# Antibody Fv against the HTH cro/C1-type domain-containing protein from Polaribacter

Target, HTH cro/C1-type domain-containing protein: MLEKNTIEKPQELSDKVLKKIVERRQELGISQTDLAIKLSMTTSGYFKVEKGESKLDLIRLFEIAEFLNIDAKELF

Starting antibody Fv, with VH as HC and VL as LC, each numbered sequentially: VH: QVQLQESGAELVRPGASVKLSCKASGYTSTSYALNWVKQRPGQGLEWIGNILTNDGAANYNQKFKDKATLTVDKSSNTAYIQLSSPTSEDSAVYYCTRTGSFTMYWGQGTTLTVSA VL: DIQLTQSPALMSASPGEKVTMTCSASSSVNYMYWYQQKPRSSPKPWIYLTSELASGVPARFSGSGSGTSYSLTISSMEAEDAATYYCQQNDERPVTFGGGTKLELK

Every structure and every effect on binding described here is computed, not measured in an experiment.

## Trial 1: HC p.Ser101Arg with LC p.Tyr33Phe

The interaction made by the HC p.Ser101Arg and LC p.Tyr33Phe variant is predicted to lose much of its strength against the parent sequence, which stays in place. In the parent, HC Ser101 in CDR-H3 uses its backbone to hydrogen-bond target Glu23, and LC Tyr33 in CDR-L1 hydrogen-bonds target Gln26. The model cannot place the variant reliably, so its new contacts are unknown. Phe lacks the Tyr hydroxyl, and losing that polar group beside Gln26 may be part of the cost.

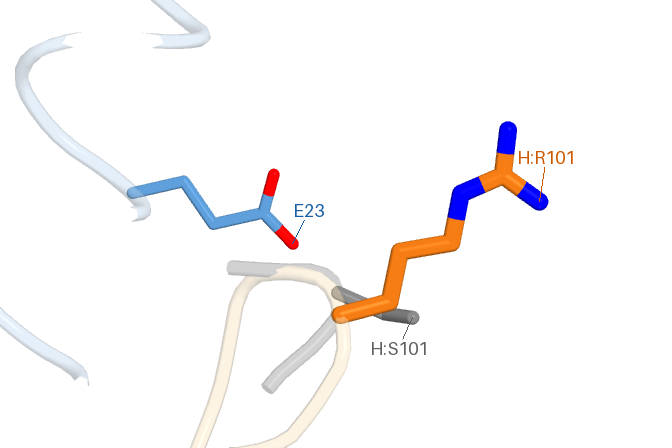
HC p.Ser101Arg near target Glu23, laid onto the parent pose, with the old side chain gray, the new one orange and the target blue. In every panel, a dashed line is a polar contact in that particular model; some don't hold up in repeat predictions, and the text doesn't count them.

## Trial 2: HC p.Phe102Leu with LC p.Val29Leu, p.Asn30Asp and p.Asp91Glu

Note on HC p.Phe102Leu with LC p.Val29Leu, p.Asn30Asp and p.Asp91Glu: binding is predicted to go down sharply, and the parent sequence is kept. HC Phe102 rests against target Lys19 and Glu23. LC Asn30 hydrogen-bonds the backbone of target Phe47 and sits against Phe47 and Lys51, while LC Val29 is only marginally in contact. LC Asp91 is busier, with a salt bridge to target Arg25 and hydrogen bonds to Gln32. No trustworthy arrangement emerges for the variant. Glu keeps the charge of Asp91 but is longer, so size may matter there as well as charge.

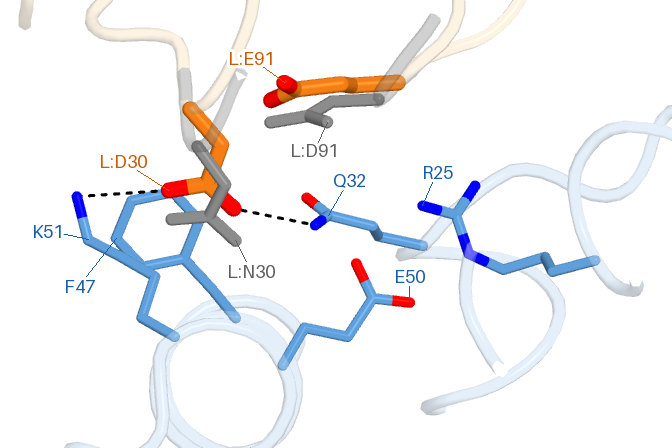
LC p.Asp91Glu and p.Asn30Asp near target Arg25, Gln32, Phe47, Glu50 and Lys51.

## Trial 3: HC p.Ser31Tyr with LC p.Asp91Gly

Variant HC p.Ser31Tyr with LC p.Asp91Gly on the binder; affinity is predicted to be decreased relative to the parent sequence, which carries forward. At HC 31, in CDR-H1, the backbone hydrogen bond to target Arg24 survives, and Tyr adds packing against target Leu28 and Asn69. At LC 91, Gly keeps only the backbone pairing with target Gln32. The salt bridge to Arg25 and the side-chain contacts with Gln32 disappear, along with some neighboring light-chain contacts. The missing carboxylate probably costs more than the added Tyr packing returns, though the pair is not separated.

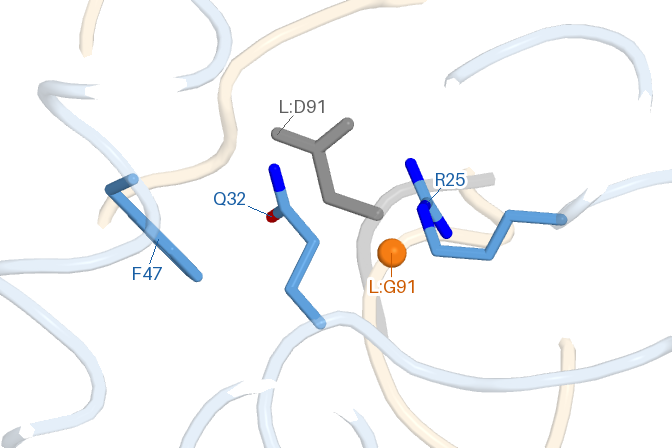
LC p.Asp91Gly near target Arg25, Gln32 and Phe47.

## Trial 4: HC p.Phe102Leu with LC p.Asn30Met, p.Leu49Ile and p.Glu52Asp

The variant with HC p.Phe102Leu and LC p.Asn30Met, p.Leu49Ile and p.Glu52Asp will, by prediction, lose a great deal of affinity for the target. The parent sequence remains. LC Leu49 in CDR-L2 packs against target Lys19, the residue that HC Phe102 also touches; LC Glu52 lies at the edge of the same area. Asn30 holds the backbone of target Phe47. The variant's own contacts cannot be read with confidence. Met has no amide to replace that of Asn30, a plausible loss, but four mutations share the result.

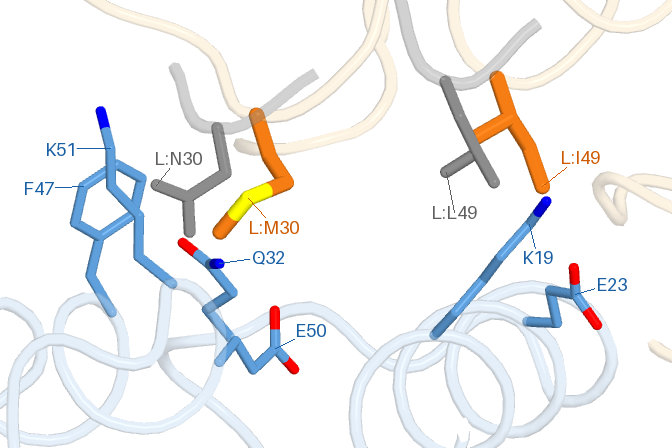
LC p.Asn30Met and p.Leu49Ile near target Lys19, Glu23, Phe47 and Lys51.

## Trial 5: LC p.Asp91His with p.Glu92Tyr

Once LC p.Asp91His and p.Glu92Tyr are in the sequence, affinity is expected to be far lower, so the parent sequence stands. Both positions are in CDR-L3. Asp91 engages target Arg25 and Gln32, and Glu92 hydrogen-bonds both the side chain and the backbone of target Thr33. The model does not settle on a position for either replacement. Tyr is bulkier than Glu and has no carboxylate, which may suit the polar surroundings of Thr33 poorly.

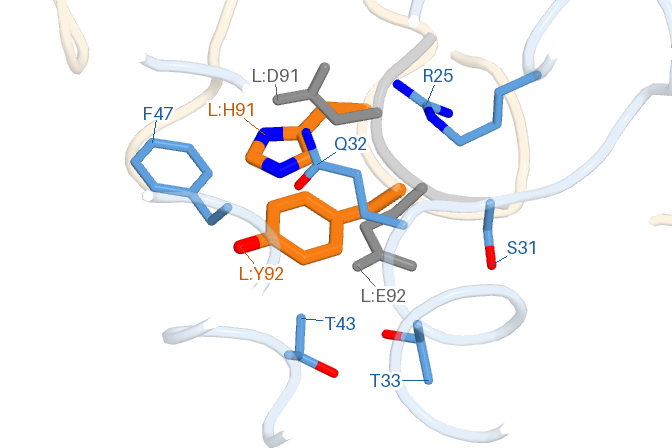
LC p.Asp91His and p.Glu92Tyr, laid onto the parent pose, near target Arg25, Gln32 and Thr33.

## Trial 6: HC p.Tyr32Asp and p.Phe102Asn with LC p.Ser28Arg and p.Tyr31Leu

As a result of HC p.Tyr32Asp and p.Phe102Asn with LC p.Ser28Arg and p.Tyr31Leu, affinity is predicted to decrease heavily. The parent sequence is retained. There, HC Tyr32 packs against target Glu27, HC Phe102 against Lys19 and Glu23, LC Ser28 against Phe47, and LC Tyr31 against Val22. With the variant's pose uncertain, the replacements cannot be followed. Asp at HC 32 swaps an aromatic ring for a negative charge beside the equally negative Glu27, a likely penalty.

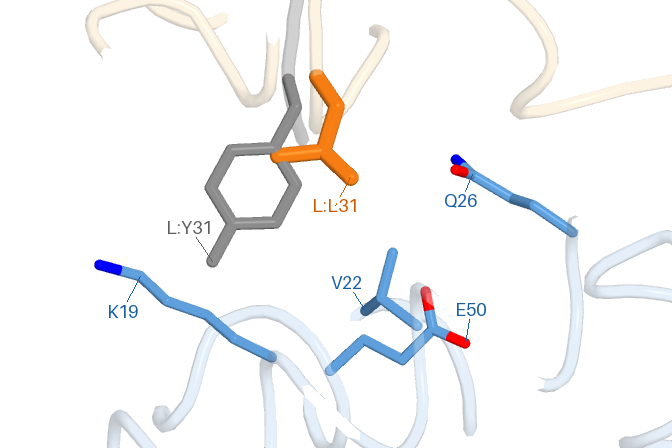
LC p.Tyr31Leu, laid onto the parent pose, near target Lys19, Val22, Gln26 and Glu50.

## Trial 7: LC p.Tyr33Arg with p.Asn90Lys

The interaction made by the LC p.Tyr33Arg and p.Asn90Lys variant is predicted to lose much of its strength against the parent sequence, which is kept. This time the contacts are visible. Arg33 still hydrogen-bonds target Gln26 and gains a salt bridge with Glu23. Lys90 keeps the backbone hydrogen bond to Arg25 and the packing on Gln26. HC Arg98 also gains a salt bridge with target Glu27, yet HC Tyr32 and HC Thr99 lose their packing and LC Asp91 loses its side-chain hydrogen bond to Gln32. These exchanges do not clearly explain so large a drop.

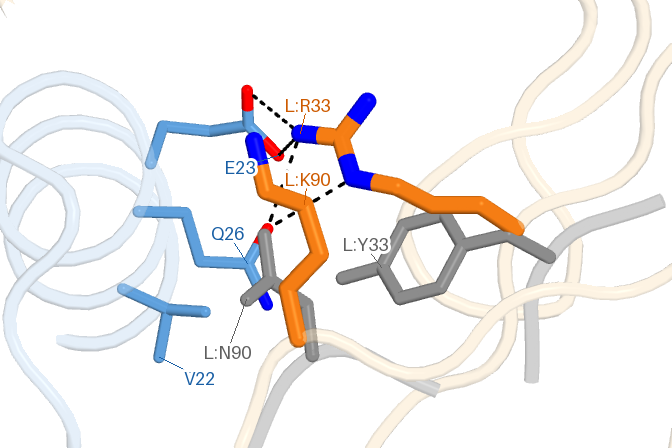
LC p.Asn90Lys and p.Tyr33Arg near target Val22, Glu23 and Gln26.

## Trial 8: HC p.Tyr32Asn with p.Ala33Phe

Note on HC p.Tyr32Asn with p.Ala33Phe: binding is predicted to go down by a wide margin, and the parent sequence continues. In CDR-H1, Tyr32 covers target Glu27, while Ala33 pairs backbone to backbone with Glu27 and packs against Leu28. The altered loop has no dependable modelled position. Phe is far larger than Ala, so crowding at this close contact is a reasonable suspicion.

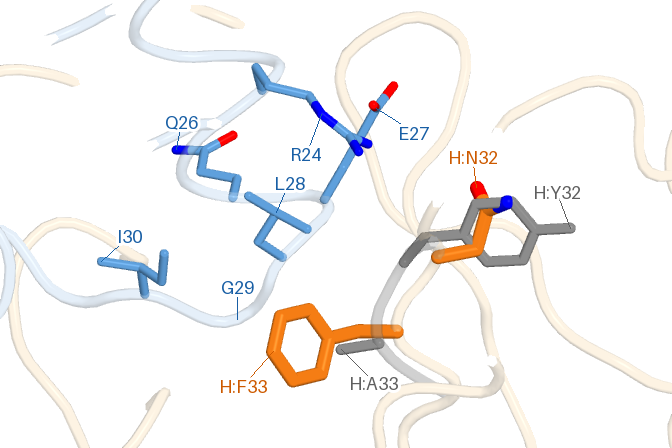
HC p.Ala33Phe and p.Tyr32Asn, laid onto the parent pose, near target Glu27 and Leu28.

## Trial 9: HC p.Asn50Ser with LC p.Tyr31Asp, p.Tyr33Leu and p.Leu49Ser

Variant HC p.Asn50Ser with LC p.Tyr31Asp, p.Tyr33Leu and p.Leu49Ser on the binder; affinity is predicted to be strongly decreased relative to the parent sequence, which remains the basis. HC Asn50 has only slight contact with target Gly29. The light-chain residues do more: Tyr31 packs on target Val22, Tyr33 hydrogen-bonds Gln26, and Leu49 packs on Lys19. What replaces these contacts is unclear. A charged Asp is a poor match for nonpolar Val22, which may contribute.

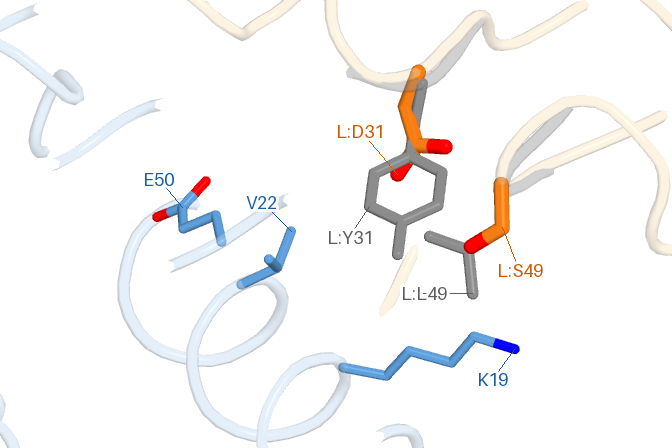
LC p.Tyr31Asp and p.Leu49Ser, laid onto the parent pose, near target Lys19, Val22 and Glu50.

## Trial 10: HC p.Ser31Asp and p.Ser101Thr with LC p.Tyr33Trp and p.Asp91Pro

The variant with HC p.Ser31Asp and p.Ser101Thr and LC p.Tyr33Trp and p.Asp91Pro will, by prediction, lose a great deal of affinity for the target. The parent sequence is unchanged. HC Ser31 and Ser101 both contact the target through their backbones, at Arg24 and Glu23 respectively. LC Tyr33 bonds to Gln26, and LC Asp91 to Arg25 and Gln32. The variant's placement is too uncertain to compare. Pro has no carboxylate, so it cannot reproduce the side-chain bonds of Asp91.

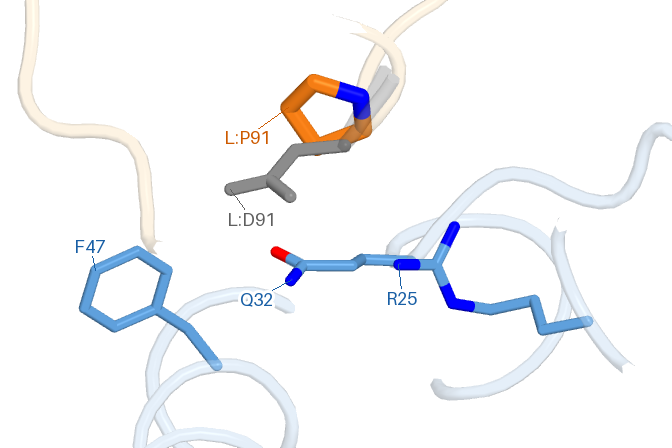
LC p.Asp91Pro, laid onto the parent pose, near target Arg25, Gln32 and Phe47.

## Trial 11: LC p.Leu49Lys with p.Asn90Thr

Once LC p.Leu49Lys and p.Asn90Thr are in the sequence, affinity is expected to be much lower, and the parent sequence persists. Leu49 packs on target Lys19; Asn90 packs on Gln26 and hydrogen-bonds Arg25 through its backbone. Neither new side chain has a firm predicted position. Lys at 49 would bring a second positive charge toward Lys19, a probable source of repulsion.

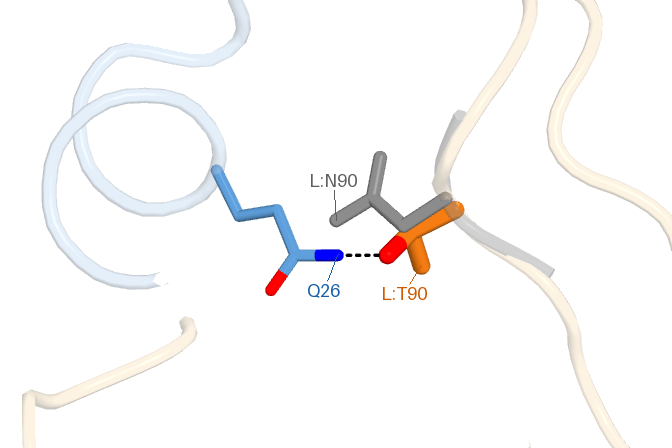
LC p.Asn90Thr near target Gln26.

## Trial 12: HC p.Arg98Asp, p.Thr99Trp and p.Phe102Arg with LC p.Glu92Asn

As a result of HC p.Arg98Asp, p.Thr99Trp and p.Phe102Arg with LC p.Glu92Asn, affinity is predicted to decrease greatly. The parent sequence goes forward. Its HC Arg98 lies at the margin of target Glu27, Thr99 packs on Gln26, and Phe102 touches Lys19 and Glu23; LC Glu92 hydrogen-bonds Thr33. The rearranged interface is not resolved convincingly. Asp at HC 98 puts negative charge near Glu27, which is likely unfavorable, although any of the four mutations could matter.

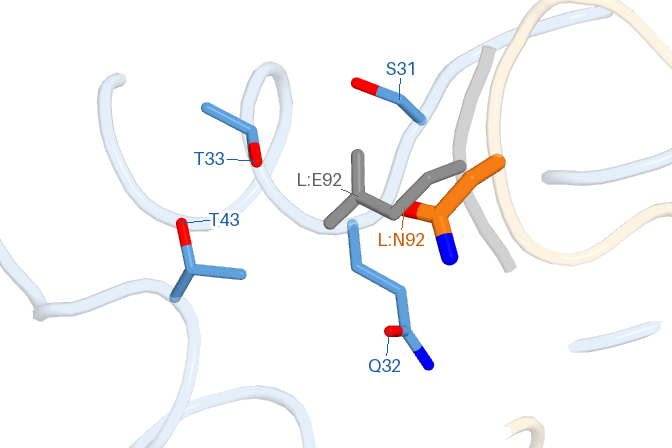
LC p.Glu92Asn near target Ser31, Gln32, Thr33 and Thr43.

## Trial 13: LC p.Asn30Tyr with p.Arg93Leu

The interaction made by the LC p.Asn30Tyr and p.Arg93Leu variant is predicted to lose much of its strength against the parent sequence, which holds its place. Asn30 bonds to the backbone of target Phe47 and packs on Phe47 and Lys51. Arg93, in CDR-L3, hydrogen-bonds the backbone of Gly29 and forms a salt bridge with Asp34. The model gives no reliable view of the successors. Tyr is much bulkier than Asn and may not fit the same space.

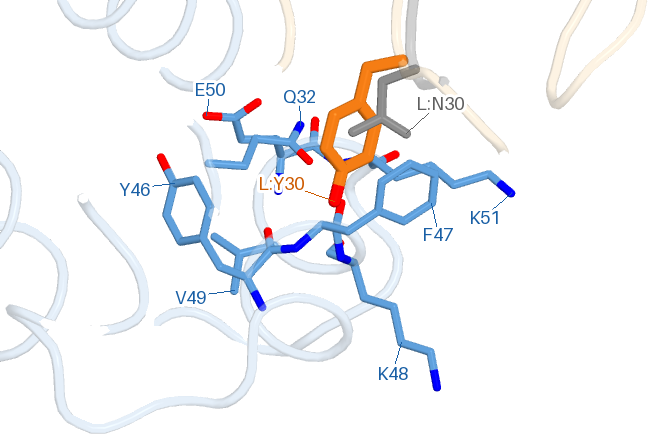
LC p.Asn30Tyr, laid onto the parent pose, near target Phe47, Glu50 and Lys51.

## Trial 14: HC p.Thr99Val with p.Ser101Lys

Note on HC p.Thr99Val with p.Ser101Lys: binding is predicted to go up, and this variant becomes the parent sequence. Val99 keeps the packing on target Gln26 and extends it to Glu27. Lys101 retains the backbone hydrogen bond to Glu23, with no side-chain contact seen. Nearby, HC Arg98 gains a salt bridge with Glu27, and HC Phe102 a backbone hydrogen bond to Glu23. Nonpolar Val may favor the closer packing, but the two mutations are not tested apart.

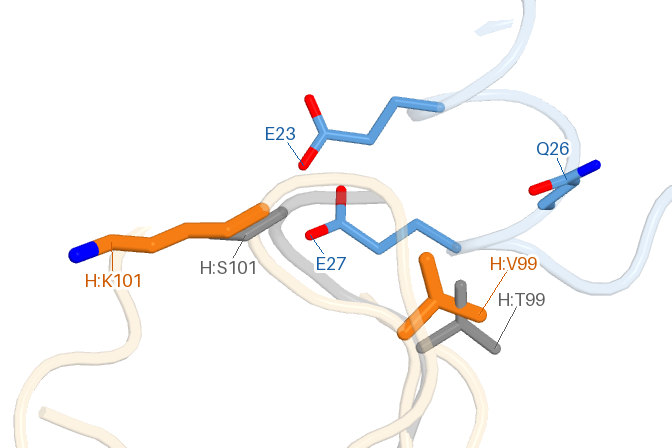
HC p.Thr99Val and p.Ser101Lys near target Glu23, Gln26 and Glu27.

## Trial 15: HC p.Phe102Ser and p.Thr103Ile with LC p.Asn90Leu and p.Arg93Leu

Variant HC p.Phe102Ser and p.Thr103Ile with LC p.Asn90Leu and p.Arg93Leu on the binder; affinity is predicted to be increased relative to the parent sequence, and the variant takes over that role. HC Ser102 gives up Phe packing on target Lys19 and Glu23 but hydrogen-bonds Gln26. HC residue 103 has no steady target contact before or after. LC Leu90 still packs on Gln26 and keeps its backbone bond to Arg25. LC Leu93 trades the bonds to Gly29 and Asp34 for packing on Ser31, while HC Asn50 now hydrogen-bonds the Gly29 backbone. Other contacts are lost, including the LC Asp91 salt bridge with Arg25. The contacts alone do not account for the gain, and no single mutation can claim it.

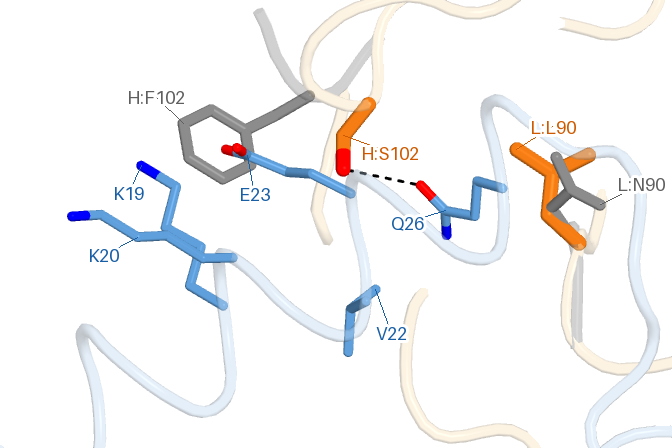
HC p.Phe102Ser and LC p.Asn90Leu near target Lys19, Glu23 and Gln26.

## Trial 16: HC p.Leu52Val with LC p.Tyr33Trp

The HC p.Leu52Val and LC p.Tyr33Trp variant will, by prediction, lose affinity for the target, so the parent sequence from trial 15 stays. HC Leu52, in CDR-H2, packs on target Leu28; the shorter Val hardly reaches it. LC Trp33 packs on Gln26 where Tyr33 forms a hydrogen bond. Both the reduced nonpolar contact and the lost hydrogen bond could contribute.

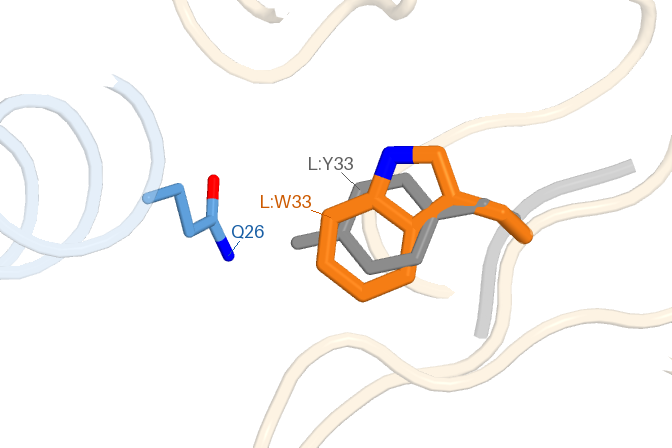
LC p.Tyr33Trp near target Gln26.

## The resulting design

The best design overall is the trial 15 variant, predicted to bind far better than the starting antibody. It carries HC p.Thr99Val, p.Ser101Lys, p.Phe102Ser and p.Thr103Ile with LC p.Asn90Leu and p.Arg93Leu.

Final antibody Fv, HC and LC: VH: QVQLQESGAELVRPGASVKLSCKASGYTSTSYALNWVKQRPGQGLEWIGNILTNDGAANYNQKFKDKATLTVDKSSNTAYIQLSSPTSEDSAVYYCTRVGKSIMYWGQGTTLTVSA VL: DIQLTQSPALMSASPGEKVTMTCSASSSVNYMYWYQQKPRSSPKPWIYLTSELASGVPARFSGSGSGTSYSLTISSMEAEDAATYYCQQLDELPVTFGGGTKLELK

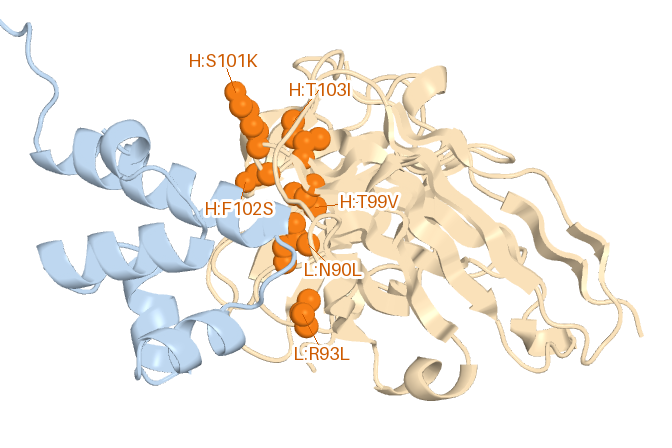
The whole final complex, with the target pale blue, the binder pale orange and the side chains that differ from the start as orange spheres.

## What this target wants from a binder

The predictions favor keeping CDR-H1 close to its original form: the Ser31 backbone at target Arg24, an aromatic Tyr32 over Glu27, and a small Ala33 beside Leu28. They also favor Leu at HC 52 and Arg at HC 98, where a salt bridge with Glu27 is available. Acidic residues near Glu27 look risky.

On the light chain, they favor Tyr31 against Val22, Tyr33 bonded to Gln26, Leu49 against Lys19, Asn30 at Phe47, Asp91 at Gln32 and Glu92 at Thr33. Every replacement tried at these positions accompanies a predicted loss, but always alongside another mutation, so the importance of each remains uncertain.

There is more freedom in CDR-H3 and at LC 90 and 93. Val at HC 99, Ser at HC 102, and Leu at LC 90 and 93 all belong to the best design, whereas other substitutions at HC 99, HC 102 and LC 90 appear only in weaker variants. LC Leu93 occurs in both a losing and a winning combination, so its effect depends on its company or remains hidden by it. Lys at HC 101 is accepted while Arg appears in a losing pair, so positive charge alone does not settle that position. The next informative step is to test these mutations one at a time.